The surface this binder covers is a set of β-strands and their flanking loops, rich in aromatic and aliphatic side chains, together with part of an acidic C-terminal tail. It belongs to a plasmid pRiA4b Orf3-like domain-containing protein from Flavobacteriales.

Target sequence: MIYRIRVVLDFKEDVIRDLEIDQNASFEDLHFTILKHFGLDNKELASFFISDENWTQGEEIFLQNYDENLNQMMMKNISLKSLSTRSMNYLYVYDYLKLWTFFIEIVEESKKILGENYPKKIYEYGSVPNEPPKKTFNSNLKNDDSEFNLDDEDDFLDFY

Starting binder, a helical miniprotein of 85 residues: MNELILLREFMRAQLYVLSVARNGSFEPTEEQESAIKEYRYLVKNYPDDEELQKLKPKLKELIKEFGEEFGEEAAKKLLEIIFGV

Computed backbone of the complex, before any changes:
């Protein structure tokens, strides 16, 4: 079985690539496939985060082991299928300094086509910018008419 | 200071700012709570780190851009949360 994965660049304009990849491929395989089809080199650090339909940032999946004393989920050791029961949505970050960010969704499962090579790009929309998108804040992403409420953070501040 | 750890914490702090903008709420996930705690620790304990001094203005500029869209009080709140001031 293969997954259709929609990869959307976090940018003011629509830049979308749909990929077909084996469900047993690793998150590392997905990482390389994204870089290839967005024209990014493989020279920088990267992470996935388990997410949800609201794109909430969850548990991190690491490209490299940054600390031997931490129990880290590693991209090379985690198959797409193994996490699909937890979530169909992921955040992906490439280059911790320049911060290329992507919204990733497993949108479909289908049978492999005999003789086809996977992974492959099956849909493309929009042009990838030459430089990382400047972070712009879109008012459409604000929660409704709710003002930012300082009370929302009270439990958070208790850590300090 | 391990530059890899610093770069990762810088990335995580930026993602929190973007998440607040996307969701309209300062409420963090468990991952984001950890990110903010770790970033505050680095800022407090390594004030003279050369790489940290290069990265702090970049994060403050992102928060300023956030404030241009969502208001100065919201930006001040992010500064307090992320830098512990």
């Amino acid at each position: 079985m293969i997954y259709r994965i929609r990869v959307v660049l976090d940018f003011k304009e629509d830049v979308i690539r749909d990929l077909e990849i084996d469900q047993n491929a690793s998150f590392e395989d997905l990482h390389f496939t994204i870089l290839k089809h967005f024209g990014l080199d493989n020279k920088e650090l990267a992470s996935f985060f388990i997410s949800d339909e609201n794109w909430t940032q969850g548990e991190e999946i690491f490209l490299q082991n940054y600390d031997e004393n931490l129990n880290q989920m590693m991209m090379k050791n985690i198959s797409l299928k193994s996490l699909s029961t937890r979530s169909m949505n992921y955040l992906y970050v490439y280059d911790y300094l320049k911060l290329w960010t992507f919204f990733i969704e497993i949108v479909e499962e289908s049978k492999k086509i005999l003789g086809e090579n996977y992974p492959k790009k099956i849909y493309e929309y929009g042009s990838v910018p030459n430089e990382p998108p400047k972070k712009t804040f879109n008012s459409n992403l604000k929660n409704d008419d709710s003002e930012f409420n300082l009370d929302d953070e009270d439990d958070f501040l208790d850590f300090y | 200071m391990n530059e890899l750890i610093l770069l990762r914490e810088f990335m995580r702090a930026q993602l929190y700012v973007l998440s607040v903008a996307r969701n309209g709420s300062f409420e963090p996930t468990e991952e984001q709570e950890s990110a903010i705690k770790e970033y505050r620790y680095l800022v407090k304990n390594y004030p003279d780190d050369e790489e940290l001094q290069k990265l702090k203005p970049k994060l403050k500029e992102l928060i300023k851009e956030f404030g241009e869209e969502f208001g100065e009080e919201a930006a001040k709140k992010l500064l307090e949360i992320i830098f512990g001031v």

Binder helix 1 lies across target F49, V93, Y96, L97 and L99, while the other helices reach target Q57, F137 and the tail. Every structure and every effect on binding described here is a computational prediction, with nothing measured. Each design makes one or more swaps in the parent, the best binder so far, and is compared with it.

## Design 1: Q14M

With Q14M in helix 1, the modelled interface deteriorates. Methionine touches target L99 just as glutamine does, so the greasier side chain finds no new partner. The binder repositions, losing the contacts of its V17, V20 and P28 with target F137, F148 and F156.

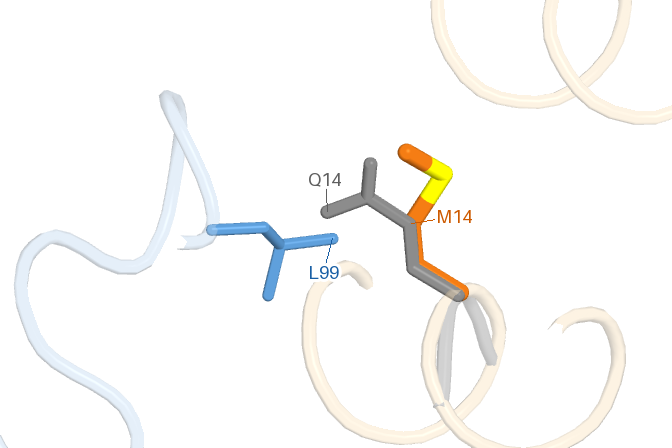
Q14M beside target L99, with the old side chain gray, the new one orange and target residues blue. Here and below, any dashes link polar atoms that lie close in one sampled model; the text counts only contacts that most of the models share.

## Design 2: L18Q, L52M, L62M

These three swaps together make the modelled interface deteriorate. In helix 1, binder L18 touches target K135 and F137, whereas glutamine keeps only K135. In helix 3, M62 retains both of those partners, and position 52 stays off the target. Losing a leucine against an aromatic ring is a plausible cost, but no swap is tested alone.

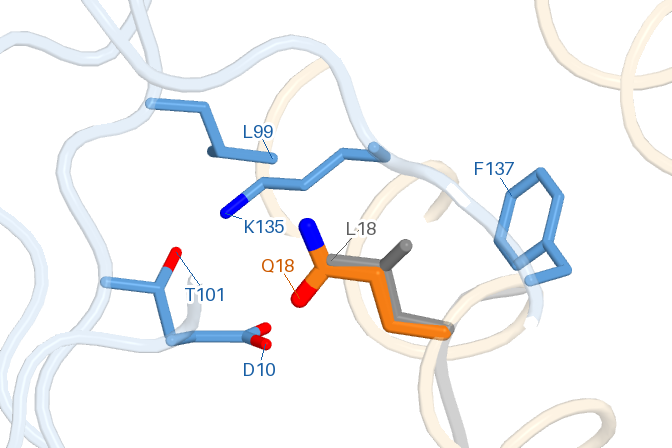
L18Q among target D10, L99, T101, K135 and F137.

## Design 3: E38K

The modelled interface deteriorates on the charge reversal E38K in helix 2. Neither side chain has a lasting target contact, so local chemistry does not explain the result. The binder does move, and its P28 and I36 leave target F156.

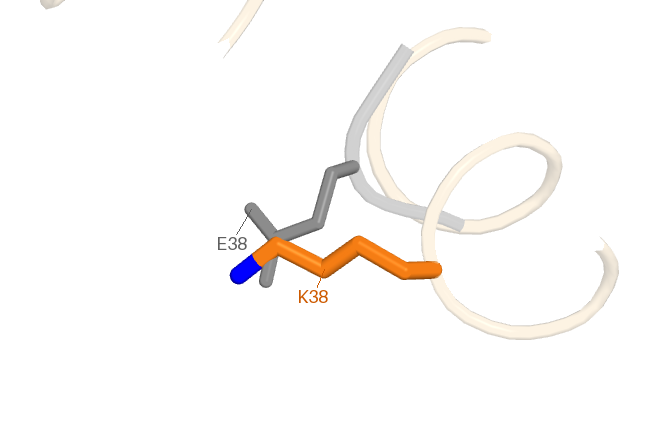
E38K, with no target residue near enough to draw.

## Design 4: F26Y

F26Y adds a hydroxyl in the loop after helix 1, and the modelled interface deteriorates. Phenylalanine rests against target F148, while tyrosine meets target L141 instead. Contacts with the tail are reshuffled, perhaps because the more polar ring suits its old neighbour less well.

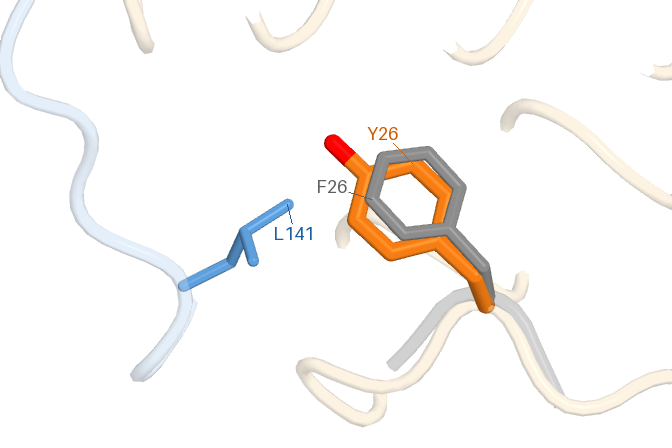
F26Y next to target L141.

## Design 5: A21I, A74S, K77A

Under this combination the modelled interface deteriorates sharply. Binder I21 keeps alanine's contact with target F137 and gains a backbone hydrogen bond to target S139, but binder V17 and L18 lose F137. In helix 4, A74S gives up target F148, and K77A removes a salt bridge to target E153. Crowding near F137 and the lost charge pair are both possible causes.

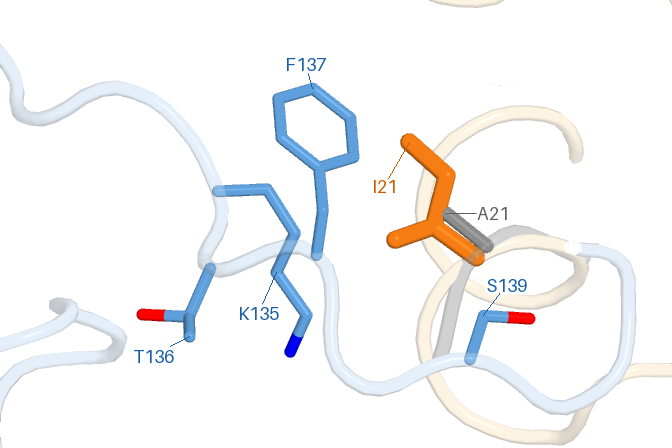
A21I with target K135, T136, F137 and S139.

## Design 6: I81Y

Making I81Y in helix 4 causes the modelled interface to deteriorate. Isoleucine leans on target F156, but tyrosine finds no stable partner, and binder L79 meets F156 instead. The broad, polar-tipped ring seems a poor substitute for a compact aliphatic group here.

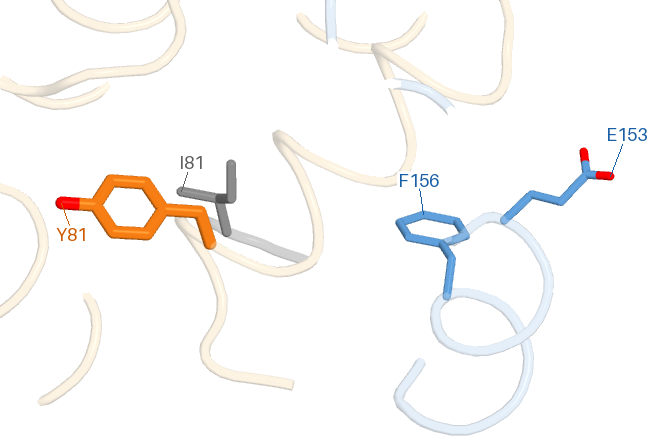
I81Y near target E153 and F156.

## Design 7: Q14R

With Q14R, the modelled interface improves. Arginine keeps glutamine's contact with target L99 and adds hydrogen bonds to the backbone of target Y96 and L97. A long side chain ending in hydrogen-bond donors can lie along a leucine and still reach backbone carbonyls, which may account for the gain. This design becomes the parent.

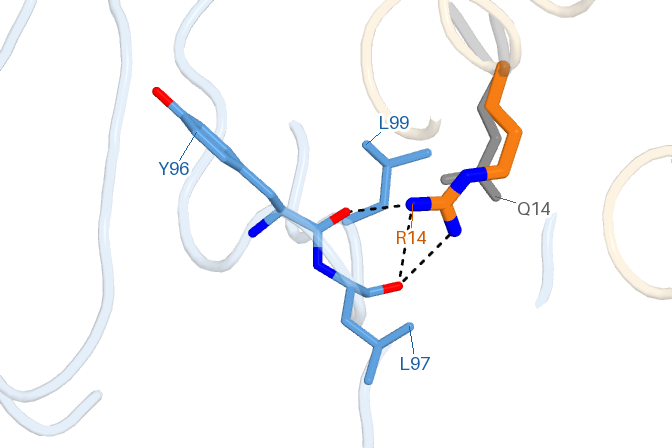
Q14R with target Y96, L97 and L99.

## Design 8: L4A, E31F, E69Q

The modelled interface improves when these three swaps are added. In helix 1, position 4 trades target L45 for Y66. In helix 2, binder E31 sits close to the like charge of target E60, whereas phenylalanine lies against target G58 and E59. In helix 3, Q69 keeps target F137 and lets go of N138. Nearby, binder Q32 gains a hydrogen bond to target Q57.

Removing two carboxylates makes sense against an acidic target, though no single swap can be credited. All three join R14 in the new parent.

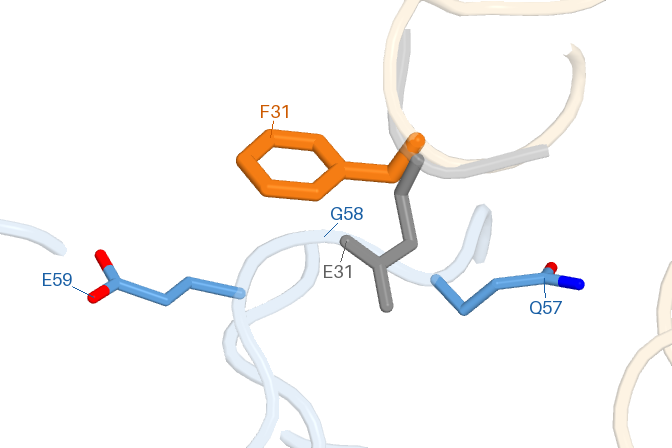
E31F against target Q57, G58 and E59.

## Design 9: R14M

After R14M, the modelled interface deteriorates greatly. Methionine still touches target L99 but cannot make arginine's hydrogen bonds to the backbone of target Y96 and L97. As in design 1, a nonpolar side chain fares worse here than a polar one, which suggests that greasy contact with L99 is not enough.

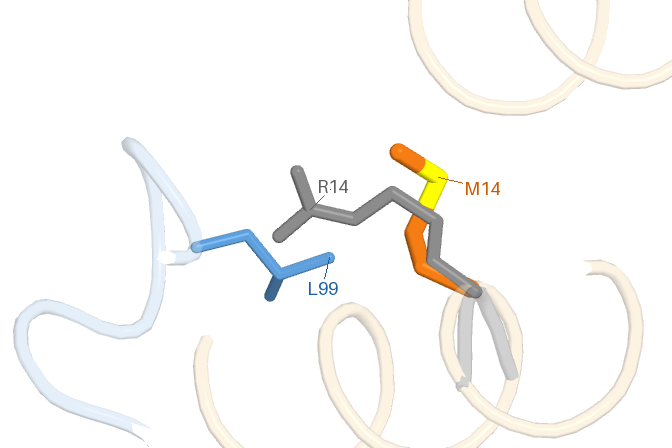
R14M beside target L99.

## Design 10: A21R

A21R in helix 1 brings a steep deterioration of the modelled interface. Arginine retains target F137 and forms a hydrogen bond to the backbone of target K135. However, the binder moves: its L18 loses F137, and its L7 and F10 lose target L97. Design 5 also enlarges position 21 and separates L18 from F137, so space here is probably limited.

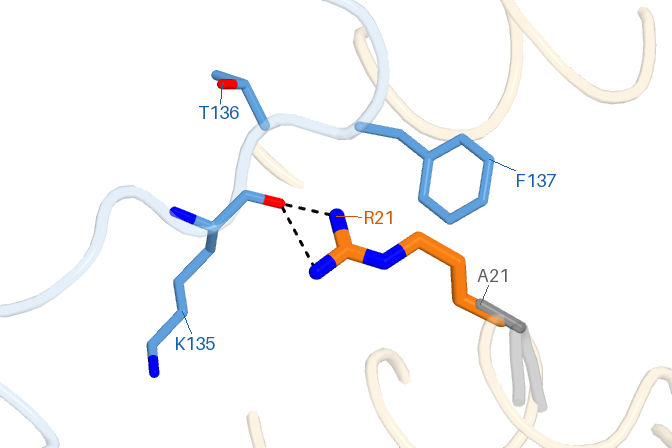
A21R with target K135, T136 and F137.

## Design 11: I5R, F31N, L62Y

Here the modelled interface deteriorates by a wide margin. I5R abandons target Y66. F31N exchanges the ring's contact with target E59 for a hydrogen bond to the G58 backbone, and L62Y adds target F137 to K135. Meanwhile, hydrogen bonds from binder R8 to target Y66 and from binder R14 to target Y96 disappear. A loosened helix 1 may be responsible, but the swaps cannot be separated.

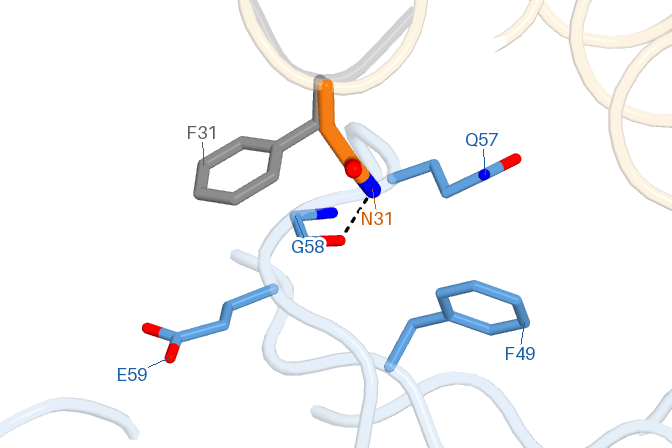
F31N among target F49, Q57, G58 and E59.

## Design 12: L15E

L15E in helix 1 makes the modelled interface deteriorate severely, and the prediction yields no reliable placement for the binder. The parent's leucine nestles against target F49 and V93. Glutamate there would have to shed water with no positive partner in that pair, a likely reason for the loss.

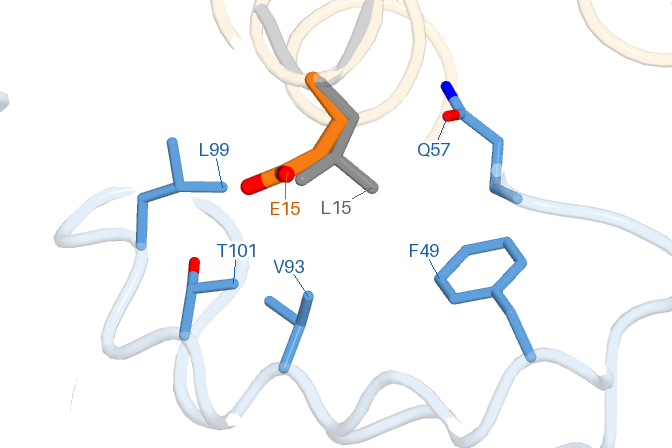
L15E laid onto the parent's pose, among target F49, Q57, V93, L99 and T101.

## Design 13: R12S

The modelled interface deteriorates markedly with R12S in helix 1. Arginine only grazes target Q57 and E60, and serine has no persistent contact, so direct contacts say little about so large a change. Arginine may contribute longer-range attraction to the acidic surface, or help keep its helix in shape.

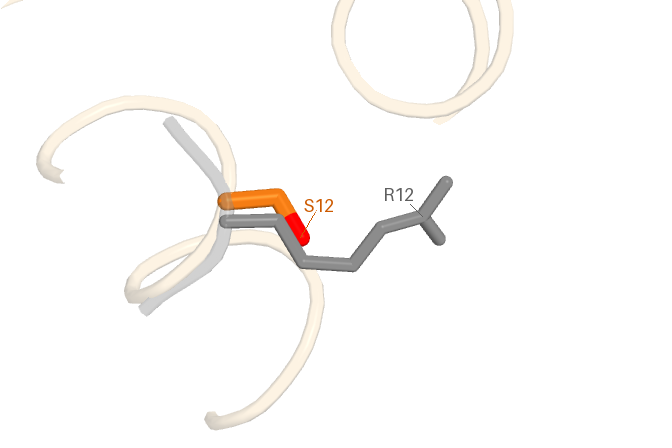
R12S, with no target residue within drawing range.

## Design 14: A4V, R8P, F70Y

This trio produces a large deterioration in the modelled interface. Binder V4 loses target Y66, while Y70 in helix 3 keeps target F137. Proline at position 8 still touches target Y66 and Y96, but arginine's salt bridge to target E60, hydrogen bond to Y66 and contact with target F62 are gone. Proline also disrupts helices, making R8P the likeliest cause, though it is not tested alone.

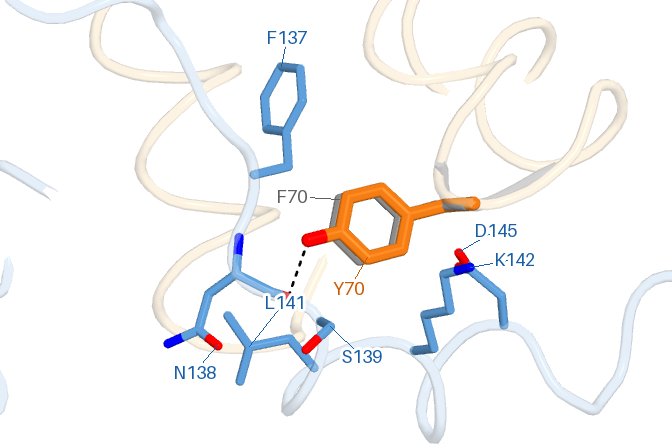
F70Y near target F137, N138, S139, L141, K142 and D145.

## Design 15: R14N

R14N leaves the modelled interface essentially unchanged, and the parent is kept. Asparagine touches target L99 without arginine's backbone hydrogen bonds, while the binder resettles so that its F26 meets target F148 and its K58 meets target L97. Those hydrogen bonds are therefore not indispensable. Polarity may be what counts at position 14, with other contacts compensating, although that alone does not explain arginine's advantage over glutamine.

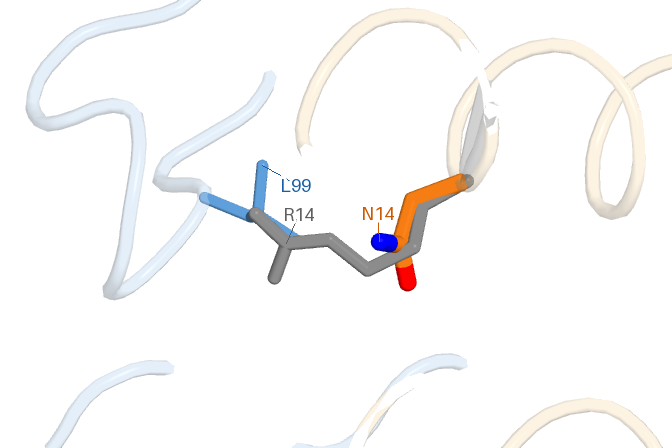
R14N beside target L99.

## What the predictions favor

The best binder overall is design 8, carrying L4A, Q14R, E31F and E69Q. Its modelled interface is greatly improved over the start and is predicted with confidence.

Final sequence: MNEAILLREFMRARLYVLSVARNGSFEPTEFQESAIKEYRYLVKNYPDDEELQKLKPKLKELIKEFGEQFGEEAAKKLLEIIFGV

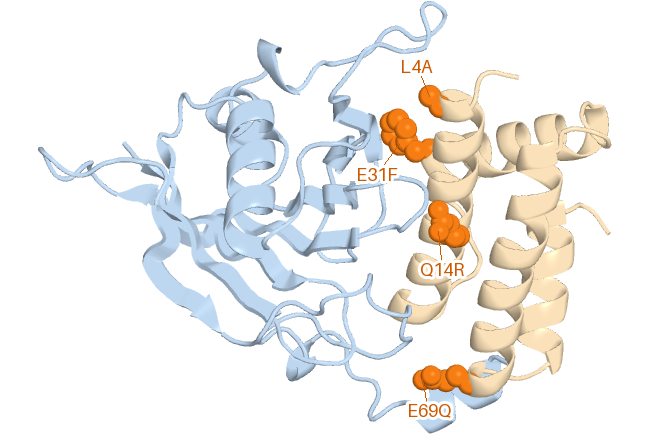
The final complex, with the target pale blue, the binder pale orange and side chains that differ from the start as orange spheres.

The predictions favor a binder anchored by helix 1. Its hydrophobic L7, F10, M11 and L15 cover target F49, V93, Y96, L97 and L99, and its A4 and I5 meet target Y66. Arginines line this patch: binder R8 pairs with target E60, binder R22 bonds to the backbone of target W55, and binder R12 matters despite little contact. Position 14 does best with arginine or asparagine.

Around target F137, the favored arrangement is a small residue at binder position 21, surrounded by binder L18, F66, Q69 and F70. Phenylalanine at binder 31 lies over target G58 and E59, though its support comes only from combined swaps. Tail contacts from target F148 onward appear dispensable, since the final binder holds none steadily.

The predictions argue against a negative charge at binder position 15, methionine at 14, bulk at 21, removal of R12 and, less certainly, proline at 8. They also show that a new hydrogen bond can accompany a poorer interface when neighbouring hydrophobic contacts are lost.